Antibody variants against a DUF5666 domain-containing protein

A lysine, salt-bridged to two aspartates of the starting antibody Fv, marks this site on the target, a DUF5666 domain-containing protein from Chromobacteriaceae. All complexes here are modeled, and the binding outcomes are predicted from them, not measured.

Target sequence: MKHLKQASLLAIAMFAFCHAAWAAKPIEVGEDGETRIVLSGTVVGPVQSGSKADGTFFKAFHLKLAQALRFDDGGSCGEQELRSLPLNQGDMARYQGKRIQVRAKVFCQENRTGSYHLSDIEVL

Starting Fv: VH: QVQLQQWGAGLLKPSETLSLTCAVYGGSFRGQAWSWIRQPPGKGLEWIGEIFSSGSTNYNPSLKSRVTMSVDTSKNQFSLKVSSVTAADTAVYFCARPGDDEPTMGVWGKGTTVTVSS VL: QSVLTQPPSASGTPGQRVSISCSGSSSNIGDDSVWWYQQLPGTAPKLLIFVDNYRPSGVPDRFSGSKSGTSASLAISGLRSEDEADYYCAASDDNLDMKVFGTGTKVTVL

Predicted structure:
Amino acid sequence: MKHLKQASLLAIAMFAFCHAAWAAKPIEVGEDGETRIVLSGTVVGPVQSGSKADGTFFKAFHLKLAQALRFDDGGSCGEQELRSLPLNQGDMARYQGKRIQVRAKVFCQENRTGSYHLSDIEVL
Amino acid sequence: QVQLQQWGAGLLKPSETLSLTCAVYGGSFRGQAWSWIRQPPGKGLEWIGEIFSSGSTNYNPSLKSRVTMSVDTSKNQFSLKVSSVTAADTAVYFCARPGDDEPTMGVWGKGTTVTVSS
Amino acid sequence: QSVLTQPPSASGTPGQRVSISCSGSSSNIGDDSVWWYQQLPGTAPKLLIFVDNYRPSGVPDRFSGSKSGTSASLAISGLRSEDEADYYCAASDDNLDMKVFGTGTKVTVL
């Protein structure tokens, strides 16, 4: 047996290796906040969090995904499996209840949620 | 299958500090808002507040001066403290978090009964 | 004082439709999503409806939610004896800077 990092003709007998090798890699989120992805989901919300008194108030619609996706910035948010992401942009109310596809930046909101948000959203 | 288990002292005297802990099993802790809610006997639900894995908090303003929440991400746990308790703090206390389909308070713990004696 | 008002009780016979109102204001239901919880006796609340009208997985479609203006409604169609419980609406309130629950409605199945 050669290298385990190679898909080999032993894939039938090593079906478990192929499954392990096929384990989905997390979506890598760049530290520069410029990583762009295309996602589809249903717009739900709005969802409020934080506090006006503390200046942390945040209200956003979410993109509810049919399947969870894994994200990893290698930093403050780390690896997370998410089924919904905040649409961190105004005027998403017109899409409430609709299934849409977006091209957007994904970034770690480390100071409030400690999770990944979508910004610079283009509805396709 | 996210599951919540909660524990803490259930019988307190006035002026003591209530302390409860909630642990997550079967799901990610990061990026989740953890909530505490209480229910006095025979009464409705009262939201106490929430904490994120970042440590950011949002408390019910009427309780804020007595409430402290904390998170221990290494143990997938978060805690509630309520200082200077009185009989008005007697309630069942629940922890909650988002479930699979929804962004907040979808999965609840079974509750911890807290009684403040005279 | 609760800012979300529900009738204290509602009743029906098996197979009937029961509706539960939740009256709020522009600072909560008017601007924020509505959630509904079922609480069976002696248990924790269970989410029935999130974001006005969405059901989590496993909630029967005989439970439905709607919202209009500053009011929301939970409907239970095909009423069953196991639906006898307390029901609470919930929303964020932008003025109070917190999440609020409704006053609760006890549903009795006759």
């Amino acid at each position: 047996m050669k290298h385990l990092k190679q898909a080999s003709l032993l894939a039938i007998a090593m079906f478990a290796f192929c499954h392990a090798a096929w384990a989905a890699k997390p979506i890598e989120v760049g530290e520069d906040g410029e990583t762009r992805i295309v996602l589809s989901g249903t717009v739900v919300g709005p969802v409020q969090s934080g506090s006006k008194a503390d200046g942390t108030f945040f209200k956003a619609f979410h993109l509810k995904l049919a399947q969870a996706l894994r994200f990893d910035d290698g930093g403050s948010c780390g690896e997370q499996e998410l089924r919904s992401l905040p649409l961190n942009q105004g005027d998403m109310a017109r899409y409430q209840g609709k299934r849409i596809q977006v091209r957007a930046k994904v970034f770690c909101q480390e100071n409030r949620t400690g999770s990944y948000h979508l910004s610079d959203i283009e509805v396709l | 299958q996210v599951q919540l288990q909660q524990w803490g002292a259930g019988l307190l005297k006035p002026s003591e500090t209530l302390s409860l802990t909630c642990a997550v099993y079967g799901g990610s802790f990061r990026g989740q808002a953890w909530s505490w809610i209480r229910q006095p006997p025979g009464k409705g639900l009262e939201w106490i507040g929430e904490i994120f894995s970042s440590g950011s908090t949002n408390y019910n303003p009427s309780l804020k001066s007595r409430v402290t929440m904390s998170v221990d991400t290494s143990k997938n746990q978060f805690s509630l403290k309520v200082s200077s308790v009185t009989a008005a703090d007697t309630a069942v206390y629940f922890c909650a978090r988002p479930g699979d389909d929804e962004p907040t308070m979808g999965v609840w713990g079974k509750g911890t009964t807290v009684t403040v004696s005279s | 004082q609760s800012v979300l008002t529900q009738p204290p009780s509602a009743s029906g016979t098996p197979g009937q439709r029961v509706s539960i109102s939740c009256s709020g204001s522009s600072s909560n239901i008017g601007d924020d999503s509505v959630w509904w919880y079922q609480q069976l006796p002696g248990t924790a609340p269970k989410l029935l409806i999130f974001v006005d009208n969405y059901r989590p997985s496993g909630v029967p479609d005989r439970f439905s939610g709607s919202k209009s203006g500053t009011s929301a409604s939970l409907a239970i169609s095909g009423l069953r004896s196991e639906d006898e419980a307390d029901y609470y609406c919930a929303a964020s309130d932008d003025n109070l800077d917190m999440k609020v629950f409704g006053t609760g409605t006890k549903v009795t199945v006759l």

Numbering is sequential along each chain. Binder residues are labeled heavy or light, and each variant is built on and compared with the incumbent, the best design so far.

What happens with heavy G31->Y and light Y54->Q together?

Result: Predicted binding is greatly reduced. In the incumbent, heavy G31 in CDR-H1 grazes target Q80 and T113 to S115, while light Y54 in CDR-L2 rests on target T42 and V44. Crowding at the glycine or loss of the aromatic ring could be responsible, but the variant cannot be placed reliably enough to tell.

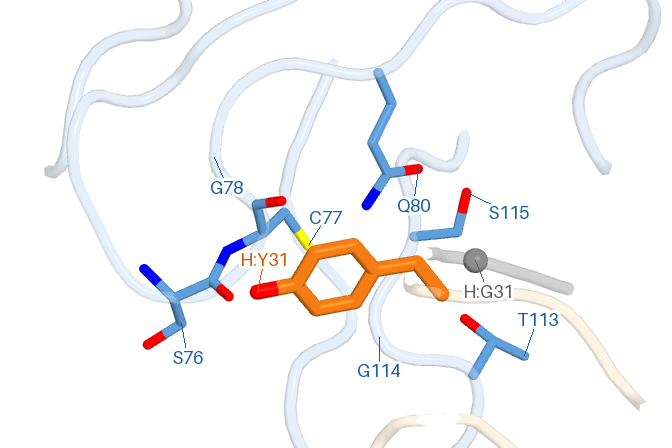
Heavy G31->Y overlaid on the earlier pose, with the old residue gray, the new one orange, and target residues including Q80, T113 and G114 blue. Each close-up shows one of several predicted models, with close polar atoms joined by dashes; the text counts only contacts that most of the models share.

How does heavy E102->F, in CDR-H3, fare?

Result: It comes out far ahead in the prediction and becomes the incumbent. The glutamate has no lasting partner, whereas phenylalanine lies against target V44, V47, H62 and S84. These strand residues form a partly hydrophobic patch that probably suits a ring better than a charge. Heavy P103 gives up target V47, while light D31 gains bonds to target K59 and light S33 to the backbone of target G45.

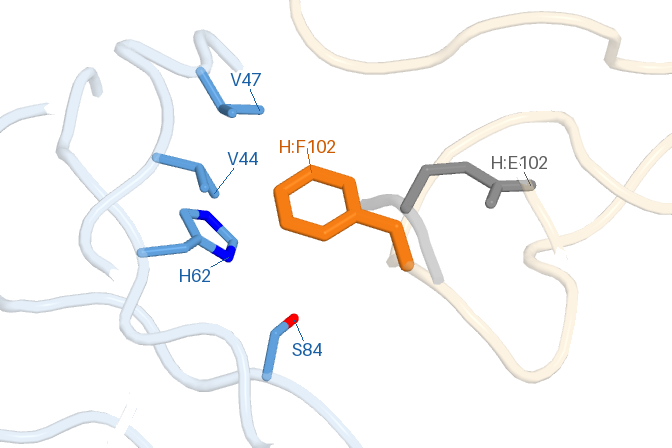
Heavy E102->F with target V44, V47, H62 and S84.

What about light D32->N, V51->L and D52->N?

Result: The variant scores far below the incumbent. Light 32 trades its salt bridge with target K59 for a hydrogen bond, light 51 keeps target V44 but loses G45, and light 52 loses a faint contact with target Q96. Heavy S54 and S56 also let go of target R112. The longer leucine may fit poorly, though no replacement is isolated here.

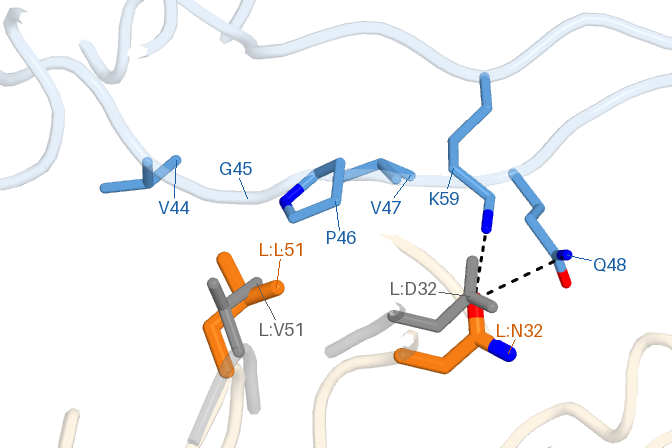
Light V51->L and D32->N with target V44, G45 and K59.

What follows from combining heavy S54->T with light D52->N and N95->S?

Result: Predicted binding is improved, and all three are carried forward. In CDR-H2, threonine keeps serine's hydrogen bond to the backbone of target R112 and adds packing against that residue, plausibly through its extra methyl group. Light N52 only brushes the target, and light 95 has no stable contact before or after. Light D94 gains contacts with target K52 and F57, while light D31 loses its salt bridge. The threonine offers the most direct explanation, but the credit belongs to the set.

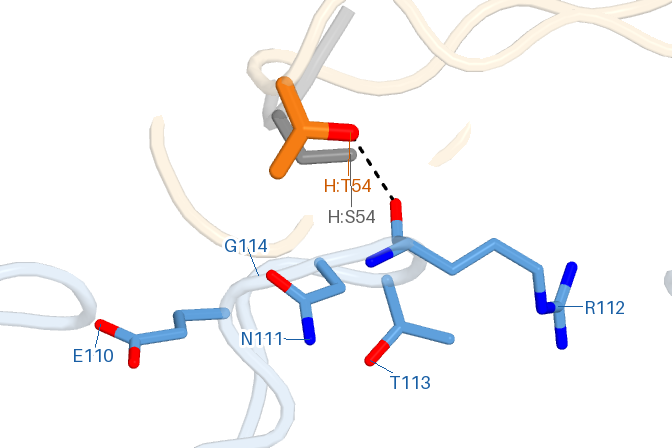
Heavy S54->T with target E110 through G114.

What does light S92->H do in CDR-L3?

Result: It is predicted to be severely damaging. Serine hydrogen-bonds to target Q48; histidine leans on target Q48 and F57 without that bond. Across the interface, heavy T54 and S56 lose target R112, suggesting that the larger ring shifts how the Fv sits.

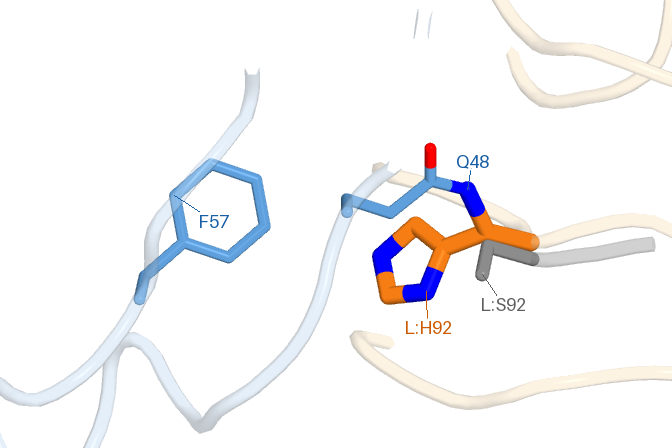
Light S92->H with target Q48 and F57.

Where do heavy Q32->K, heavy T54->I and light D32->N leave the design?

Result: It falls behind in the prediction. Isoleucine touches target R112 and G114 but has no hydroxyl to keep the backbone hydrogen bond, and heavy F52 and S56 slip off target R112. Heavy 32 stays peripheral, and light N32 again hydrogen-bonds to target K59. The looser hold on the arginine's loop is a plausible cause.

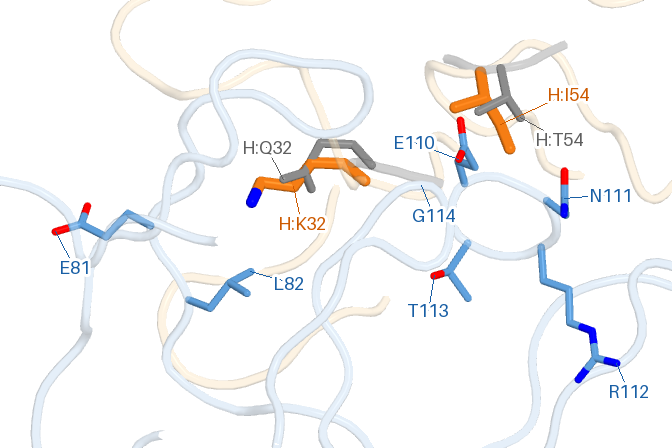
Heavy T54->I and Q32->K with target E81, L82, R112 and G114.

How does the interface respond to light D97->E?

Result: The replacement is predicted to impair binding. This CDR-L3 aspartate sits against target S51 and K52 and hydrogen-bonds to the backbone of target K52 and A53. Glutamate retains only the packing on K52, and the salt bridge from heavy K64 to target D54 disappears. With the charge unchanged, the extra methylene probably carries the carboxylate out of position.

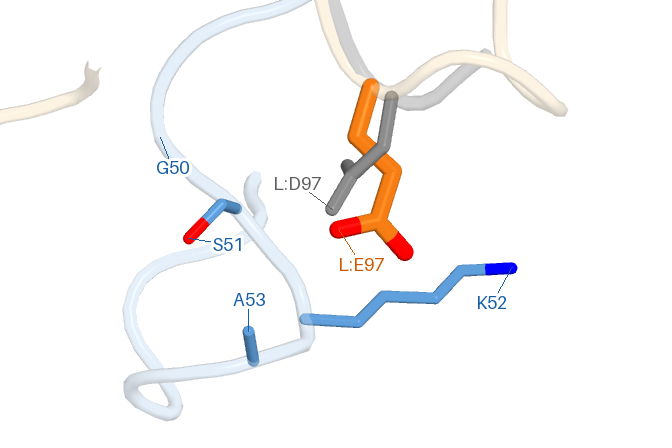
Light D97->E with target G50, S51, K52 and A53.

What comes of pairing heavy W34->F with light D32->N?

Result: The pair is predicted to be advantageous and joins the incumbent. Neither ring at heavy 34 makes steady contact with the target, so any effect there is presumably indirect. Light 32 swaps its salt bridge for a hydrogen bond to target K59, and heavy R30 gains packing and a backbone hydrogen bond at target C77. Light D32->N also appears in two losing variants, so its own worth is unclear.

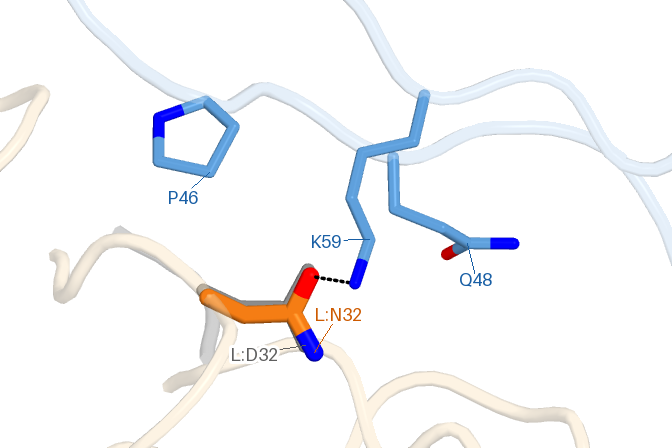
Light D32->N with target P46, Q48 and K59.

And heavy Q32->H with light K99->T?

Result: Predicted binding drops sharply. The original residues only skim the target, heavy Q32 at T113 and light K99 at Q48, and the variant has no dependable pose. Such faint contacts do not explain the loss.

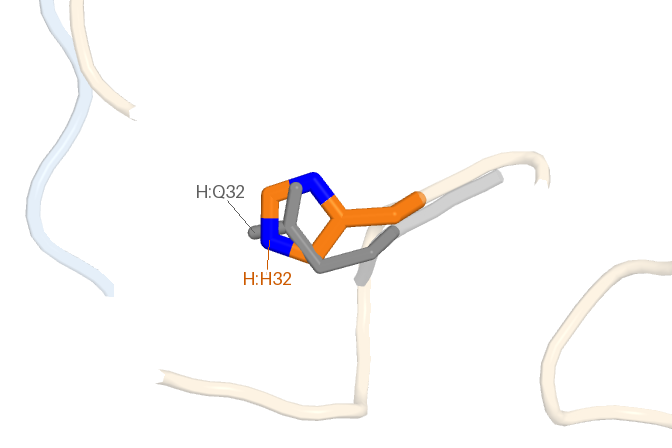
Heavy Q32->H overlaid on the earlier pose, with no target residue near enough to draw.

What is the effect of light F50->Q, in the framework?

Result: This variant scores far below the incumbent. Phenylalanine lies against target K64, probably along the hydrocarbon part of the lysine, while glutamine finds no stable partner. Heavy F102 also loses target V47. New hydrogen bonds from heavy R30 and D101 apparently cannot make up for the missing packing.

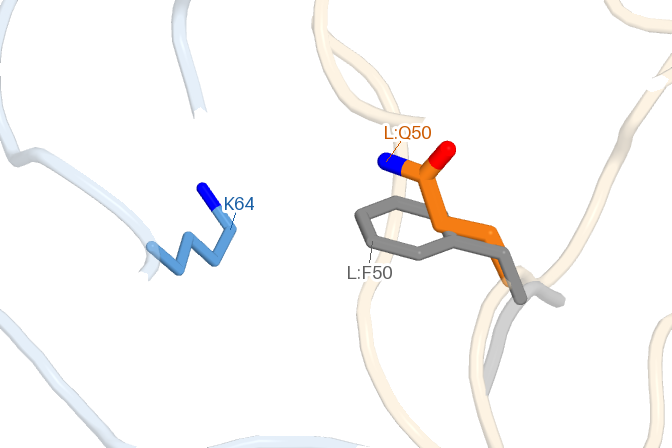
Light F50->Q with target K64.

How does light Y54->R compare?

Result: It is predicted to impair binding greatly. The incumbent's tyrosine covers target V44 and K64, and the arginine variant gives no trustworthy placement. A flexible positive side chain seems a poor substitute for a ring beside a valine and a lysine.

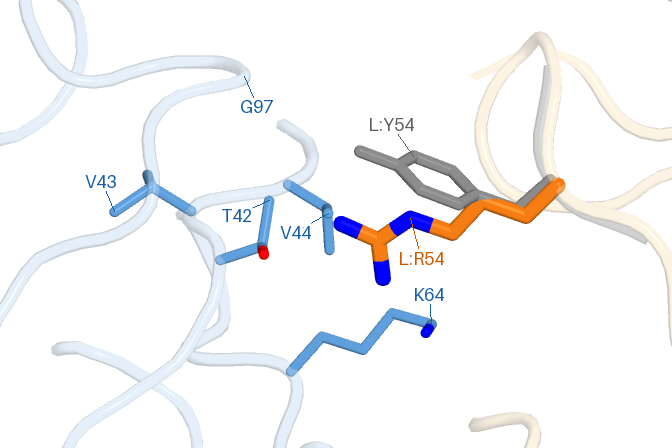
Light Y54->R overlaid on the earlier pose, with target T42, V44 and K64.

What about light N32->F, in CDR-L1?

Result: It comes out far behind in the prediction. Both aspartate and asparagine here make a polar contact with target K59, and phenylalanine can supply neither a salt bridge nor a hydrogen bond. That or its bulk may be the cause, although the modeled pose is too uncertain to say.

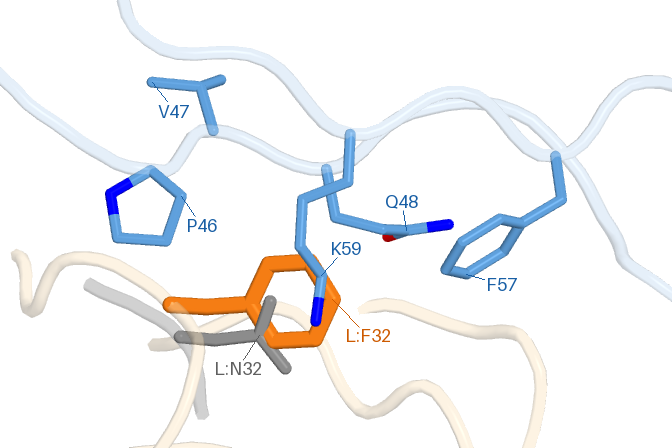
Light N32->F overlaid on the earlier pose, with target Q48, F57 and K59.

What do heavy T54->S, heavy T104->M and light Y54->F do together?

Result: Predicted binding is much reduced. Heavy S54 keeps the hydrogen bond to target R112 but loses the packing, and light F54 keeps target V44 but loses K64. Heavy 104 has no steady contact either way. Removing a methyl and a hydroxyl may loosen two parts of the interface, though an indirect effect of the methionine is also possible.

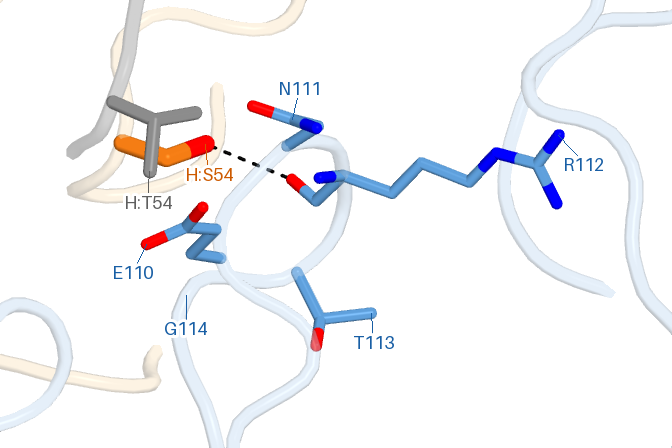
Heavy T54->S with target E110 through G114.

How do heavy F52->Y, heavy S56->Y and light V51->R fare?

Result: The combination is predicted to be highly damaging. The Fv adopts a different pose: heavy 52 moves from target R112 and T113 to F57 and F58, heavy 56 from target R112 to K59, and light 51 from target V44 and G45 to D54. The original arrangement probably cannot accommodate one or more of these larger side chains.

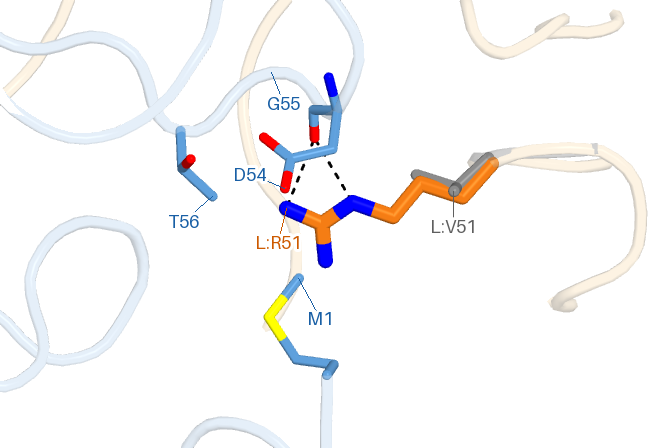
Light V51->R with the old binder overlaid on the new pose, beside target M1, D54, G55 and T56.

The best design overall carries heavy W34->F, S54->T and E102->F with light D32->N, D52->N and N95->S. It scores far above the start, and its interface is predicted with confidence.

Final Fv: VH: QVQLQQWGAGLLKPSETLSLTCAVYGGSFRGQAFSWIRQPPGKGLEWIGEIFSTGSTNYNPSLKSRVTMSVDTSKNQFSLKVSSVTAADTAVYFCARPGDDFPTMGVWGKGTTVTVSS VL: QSVLTQPPSASGTPGQRVSISCSGSSSNIGDNSVWWYQQLPGTAPKLLIFVNNYRPSGVPDRFSGSKSGTSASLAISGLRSEDEADYYCAASDDSLDMKVFGTGTKVTVL

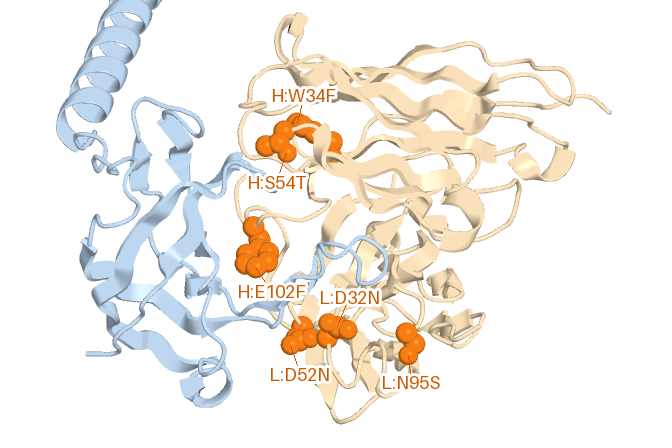
The final complex, with the target pale blue, the binder pale orange and side chains that differ from the start as orange spheres.

What does this target want from a binder?

Against the target's strands, the predictions favor aromatic and nonpolar side chains: heavy F102 on the patch around target V44 and V47, light F50 and Y54 at target K64, and probably the compact light V51. At the loop holding target R112, they favor heavy T54, which both hydrogen-bonds and packs, flanked by heavy F52 and S56.

Elsewhere they favor short polar groups: light S92 for target Q48, light N32 or D32 for target K59, and light D97 for the backbone of target K52 and A53. They argue against enlarging these residues, giving up the rings at light 50 and 54, or leaving glutamate at heavy 102.